Client: My target is a BLUF domain-containing protein from Cyanobacteriota: MRLHRLIYLSCATDGLSYPDLRDIMAKSEVNNVRDGITGMLCYGNGMFLQTLEGDRQKVSETYARILKDPRHHSAEIIEFKGIEERTFINWSMRLVQLGEMDSDTIRRLRLKYSPAATFQPSSMTAEQCFRFLKELYDISQGS

My starting design is a 91-residue minibinder: MSEDERAVAVVLRNALKEVDEWARGELDVRPSFLLARILALLSIGGAYSEEEAKELEREIEEAFKRMSKEEKRRVMRRIAERYLELKREEQ

This is the structural model for those sequences.
């Protein structure tokens, strides 16, 4: 397997609803199990920041389908590179929502990497995006 | 079982682990999110239409207001386990 990691950001369309997020999450989980993909989806301030790890061809095909989804626009690839081992392994997809009700730990983490008043992943470097997602991942594991 | 149904079963087993973790205080999520996830997966797995899953979600969330944490855990587990039992019997 040619193991690769993709990180990308995009803008959610107007007023993305809870049913939309539920649908995205469930379908992503099922599709990713079939394709041997693991990853994490972060949503806040109308922005998506997502990582996918898996076979290079499967990740590429998945991203092509993601680009066609009308619930977001203005996608930007932040990173697509070969990796020796997975970083995000426990879920075929994990959703993390950021907002006013964030725990103190999550709020401090968000401000560490995106210090503006709102979550702005477009202002982050590729390394910052990876480290942010990794720290969110570690928190999500409950340790 | 179809390939989609196999994938749904894998994700449902993971969702069951999360329900138990939540009940033990090891996962900090809203139980409504866990319920919604399970019902969406059952819809993808063909047990309900999307409309039926939404109605069932609304009804169970209303019932959740009167349930203890352990009762909520049991309801969510039973819904997922029933699907897994039925799909195993179809093999």

Where do they meet?

Consultant: Mainly along a helical stretch of the target from R22 to R34, with its W91, R94 and L95 alongside. The binder faces this site with helices 1 and 2 and part of helix 3. All structures and effects of replacements here are computed, not measured. Each design is compared with the best so far, called the template.

Client: Binder K54, in helix 3, grazes target R22. Would K54L be a step backward?

Consultant: No, the prediction is more like standing still, so the template stays. Leucine also just grazes R22. The backbones of binder S32 and F33 gain hydrogen bonds to target Y18, without evident benefit.

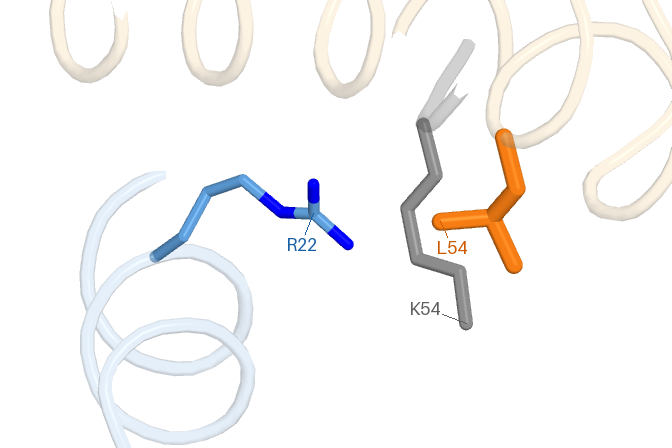
K54L beside target R22, with the old side chain gray, the new one orange and target residues blue. Only one of the repeated predictions is pictured each time, with dashes for its possible hydrogen bonds; the description keeps to bonds found in a majority of the models.

Client: A36, in helix 2, rests against target R22. What happens to binding with A36G?

Consultant: It likely goes up, and this becomes the template. Glycine only brushes R22, and binder E50 no longer sits near the like-charged target D23. Removing the methyl may let the helix settle more comfortably.

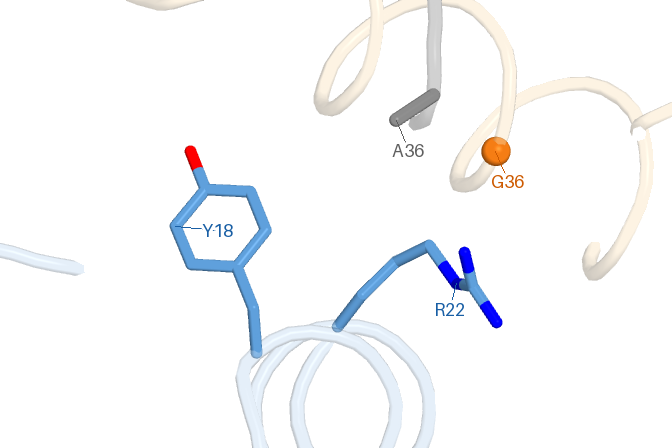
A36G with target Y18 and R22.

Client: D4, in helix 1, forms a salt bridge with target R34. In what direction, if any, would D4I move binding?

Consultant: It is predicted to stay put, and the template keeps D4. Isoleucine lies against R34, so nonpolar contact may make up for the lost charge pair.

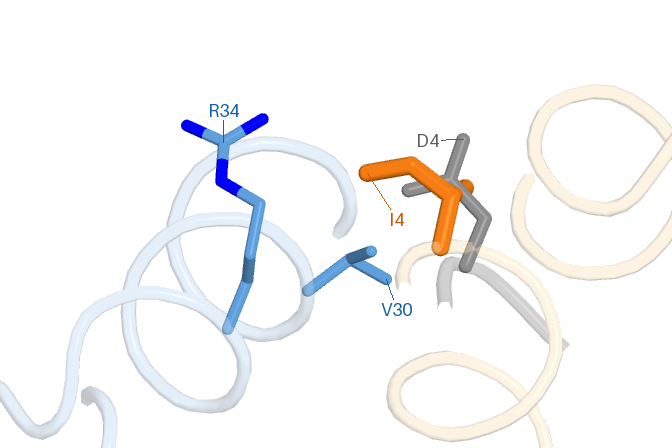
D4I with target V30 and R34.

Client: V10 in helix 1 touches target V33, loop residue R30 touches target Y18, and G36 brushes target R22. Does V10E+R30M+G36A hold on as well as the template?

Consultant: No, it is predicted to hold far less well, with no reliable placement. Alanine 36 was tolerated at the start, so I suspect the new charge beside nonpolar V33, though that replacement isn't isolated.

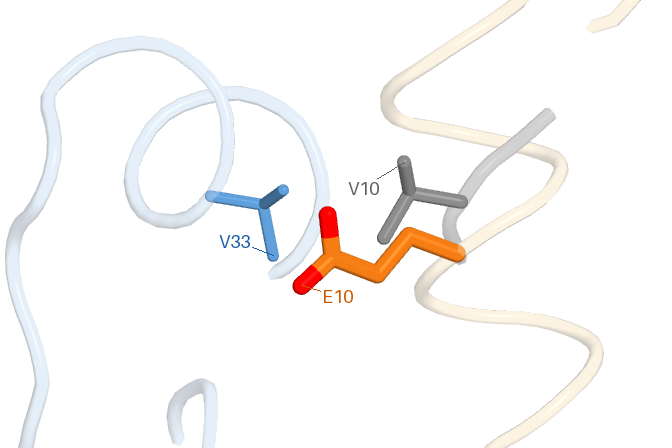
V10E with target V33.

Client: D4 pairs with target R34, while R30 and, faintly, helix 2's S32 touch target Y18. What is the expected affinity change for D4I+R30N+S32D?

Consultant: An increase, and all three enter the template. I4 now meets target V30, N30 has no lasting contact, D32 skims Y18, and binder A7 gains contact with R34. D4I alone made little difference, so the gain probably involves the other replacements or the combination.

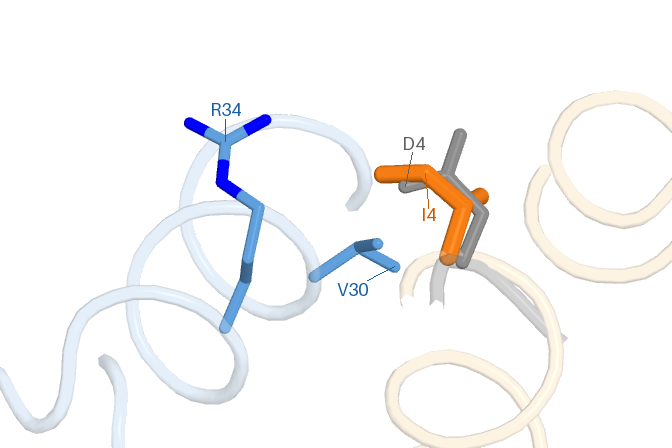
D4I beside target V30 and R34.

Client: V8 in helix 1 touches target V30, and L41 in helix 2 touches target A26. G36 brushes target R22, and loop residue L27 has no regular partner. Would V8Q+L27Q+G36D+L41S be a step backward?

Consultant: Yes, predicted binding worsens sharply, and no dependable arrangement emerges. Making two nonpolar contacts polar could be responsible, as could crowding at position 36.

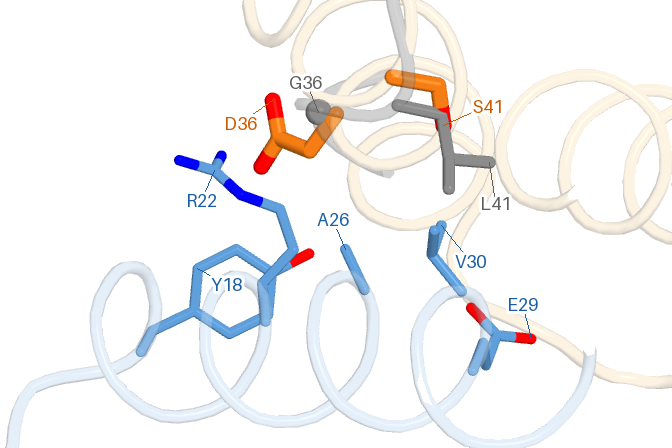
G36D+L41S overlaid on the template's pose, with target Y18, R22, A26, E29 and V30.

Client: Helix 1's A7 sits against target V30, V33 and R34. In helix 2, D32 skims target Y18, F33 touches target Y18 and R22 and hydrogen-bonds to Y18 through its own backbone, and I44 covers target A26, K27 and V30. What happens with A7L+D32N+F33H+I44A?

Consultant: Binding likely goes far down, and the binder's position becomes uncertain. Leucine may overfill a snug spot while histidine and alanine give up nonpolar contact, but their shares can't be separated.

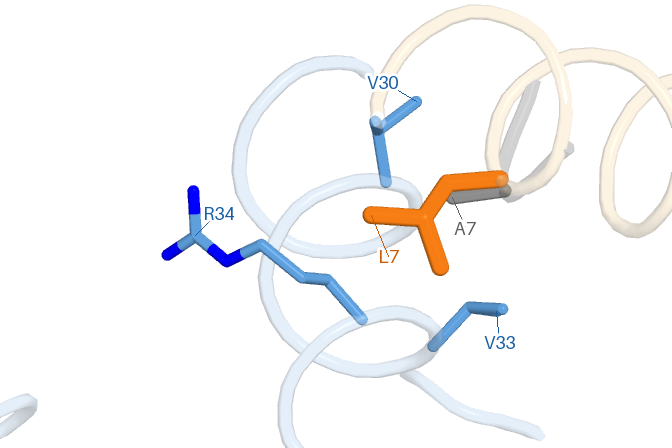
A7L overlaid on the template's pose, with target V30, V33 and R34.

Client: V10 touches target V33. Which way, if any, would V10I move binding?

Consultant: Neither way, by prediction, so valine stays. Isoleucine touches the same V33, and its extra carbon apparently adds little.

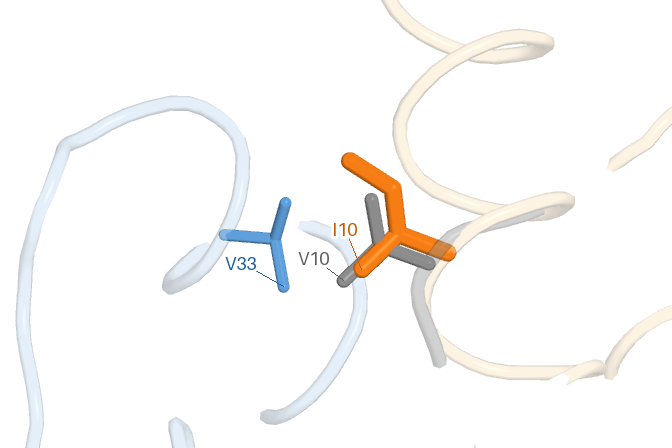
V10I with target V33.

Client: S2 in a loop, A9 in helix 1, and I79 and A80 in helix 4 have no lasting target contact. Does S2T+A9V+I79L+A80I hold on as well as before?

Consultant: Yes, and even better in the prediction, so all four join the template. None gains a steady contact, and binder A7 loses target R34. The contacts don't explain this gain; altered packing within the binder is one possibility.

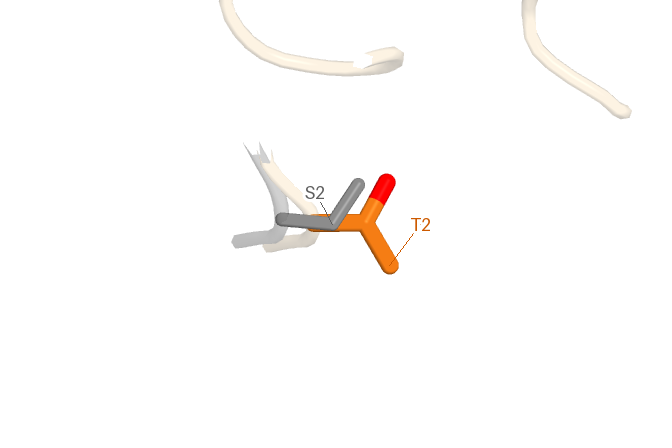
S2T, with no target residue close enough to draw.

Client: E57, in helix 3, forms a salt bridge with target R22. What affinity change is expected for E57R?

Consultant: A decrease, so glutamate stays. The new arginine puts a positive charge near R22, probably turning attraction into repulsion.

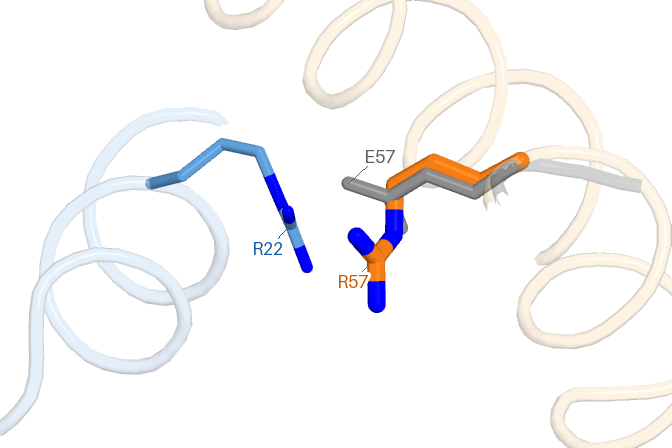
E57R with target R22.

Client: L27 now grazes target R94 and S143, and F33 nestles among target Y18, R22, M25 and L95. G36 brushes that R22, and E57 pairs with it. Would L27Q+F33M+G36Y+E57W set the binder back?

Consultant: Yes, modelled binding worsens greatly. Q27 and W57 have no steady partners, M33 keeps only Y18 and R22, and binder R37 loses target M25. Y36 touches target P19 and R22 and hydrogen-bonds to P19's backbone, while binder E50 pairs with target K27. These additions seemingly cannot offset the lost packing and salt bridge.

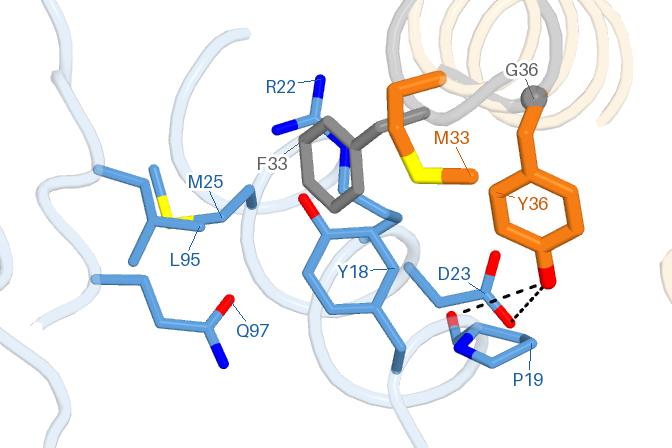
F33M+G36Y with target Y18, P19, R22, D23, M25, L95 and Q97.

Client: Helix 1's E18 pairs with target R94, and loop residue E26 grazes target S143. In helix 2, R37 touches target M25 and pairs with target E29, while A40 skims target D23 and A26. What happens with E18D+E26M+R37L+A40E?

Consultant: Binding likely drops steeply, leaving no trustworthy pose. Both salt bridges are at risk, since aspartate is shorter and leucine uncharged, and E40 may repel D23.

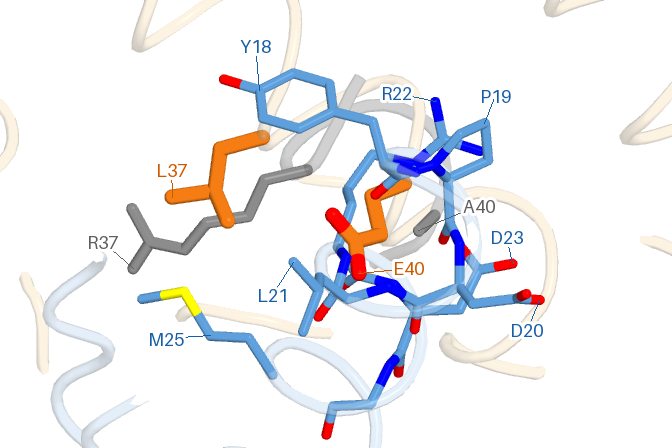
R37L+A40E overlaid on the template's pose, with target residues Y18 through M25.

Client: Helix 1's E3 leans on target R34, E18 pairs with target R94, and G36 brushes target R22. In what direction, if any, would E3Y+E18W+G36Q move binding?

Consultant: Far downward, by prediction, with no clear docking position. All three side chains grow, so crowding is plausible, along with loss of the R94 salt bridge.

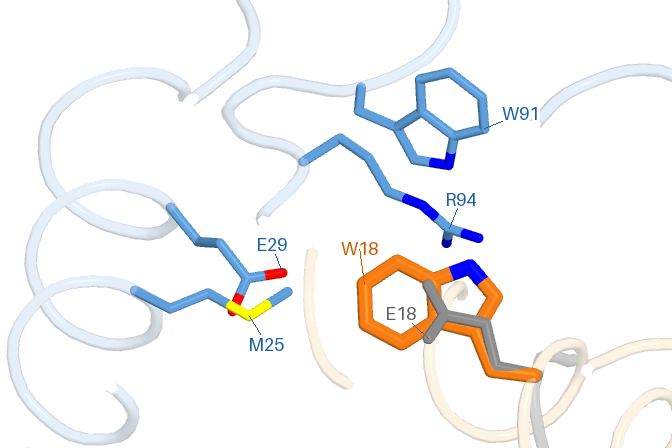
E18W overlaid on the template's pose, with target M25, E29, W91 and R94.

Client: R37 touches target M25 and pairs with target E29. Does R37M hold on as well as the template?

Consultant: Yes, about as well in the prediction, and the template is unchanged. Methionine lies against target R22, M25 and A26, while binder F33 loses M25. Nonpolar packing seems able to stand in for this salt bridge.

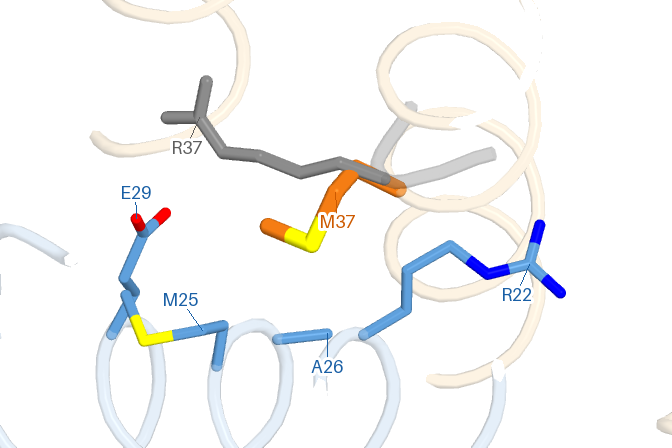
R37M with target R22, M25, A26 and E29.

Client: Helix 1's V11 touches target E29 and V30, while E18 and R37 pair with target R94 and E29 respectively. What is the expected affinity change for V11R+E18I+R37E?

Consultant: A large decrease, without a reliable placement. Arginine may crowd valine's spot, isoleucine cannot form a salt bridge, and E37 would face a like charge. Any of these could contribute.

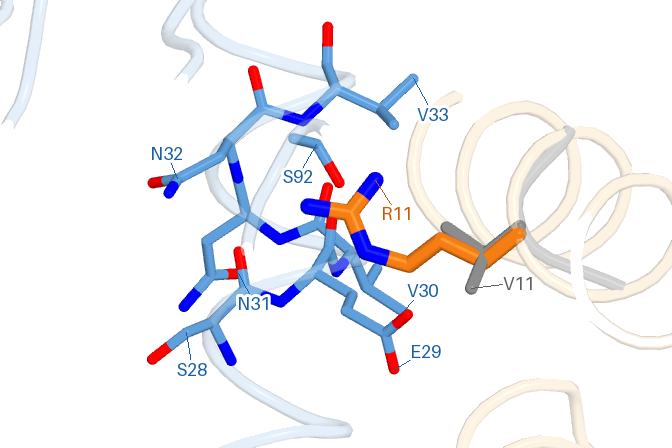
V11R overlaid on the template's pose, with target residues including E29, V30 and V33.

Client: Given R37's contacts with target M25 and E29, would R37D be a step backward?

Consultant: Yes, computed binding is far worse, and no convincing pose remains. Methionine was tolerated, so losing the salt bridge alone seems insufficient to explain it. Aspartate probably repels E29 and is too short and polar to cover M25.

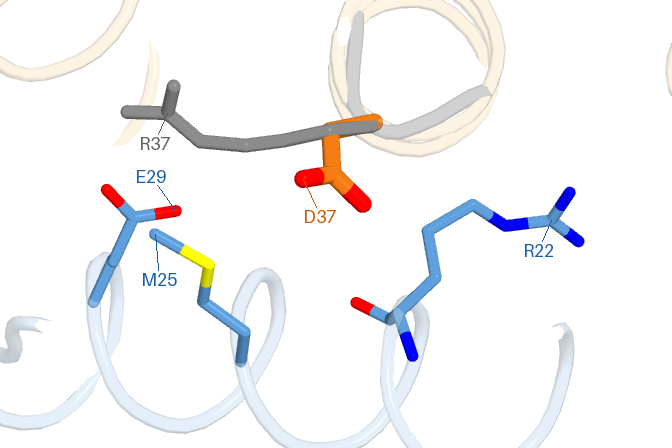
R37D overlaid on the template's pose, with target R22, M25 and E29.

Client: I4 touches target V30, and F33 sits among target Y18, R22, M25 and L95. E18 and E57 pair with target R94 and R22. What happens with I4E+E18I+F33I+E57L?

Consultant: Binding likely falls a long way, and the placement is unresolved. Removing two salt bridges, an aromatic ring and a nonpolar contact together may strip away too much of the interface.

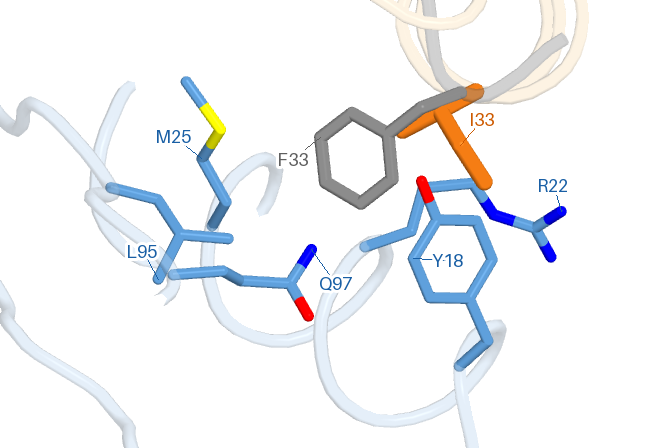
F33I overlaid on the template's pose, with target Y18, R22, M25, L95 and Q97.

Client: Which design comes out best?

Consultant: The template carrying A36G, D4I+R30N+S32D and S2T+A9V+I79L+A80I. It is predicted to bind far better than the start, with a confidently modelled interface.

Its sequence is: MTEIERAVVVVLRNALKEVDEWARGELDVNPDFLLGRILALLSIGGAYSEEEAKELEREIEEAFKRMSKEEKRRVMRRLIERYLELKREEQ

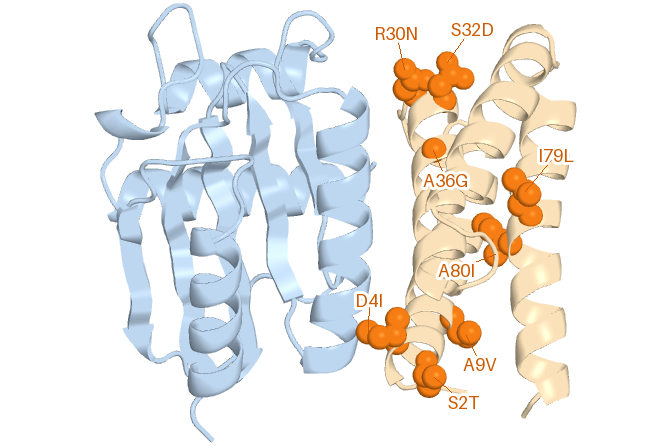
The final complex, with the target pale blue, the binder pale orange and side chains that differ from the start as orange spheres.

Client: So what does this target want from a binder?

Consultant: The predictions favor a nonpolar face over target A26, V30 and V33, supplied by binder I4, A7, V8, V10, V11, L41 and I44, with isoleucine equally acceptable at 10. Aromatic F33 spans target Y18, R22, M25 and L95. Binder glutamates 18 and 57 pair with target R94 and R22. Glycine is favored at 36, and position 37 suits a long side chain, arginine or methionine, that reaches target M25.

They disfavor aspartate at 37 and arginine at 57, each apparently facing a like charge. Designs that make the nonpolar face polar, put bulk at 36, or replace E18 or F33 also fare poorly, though that evidence comes only from combined replacements.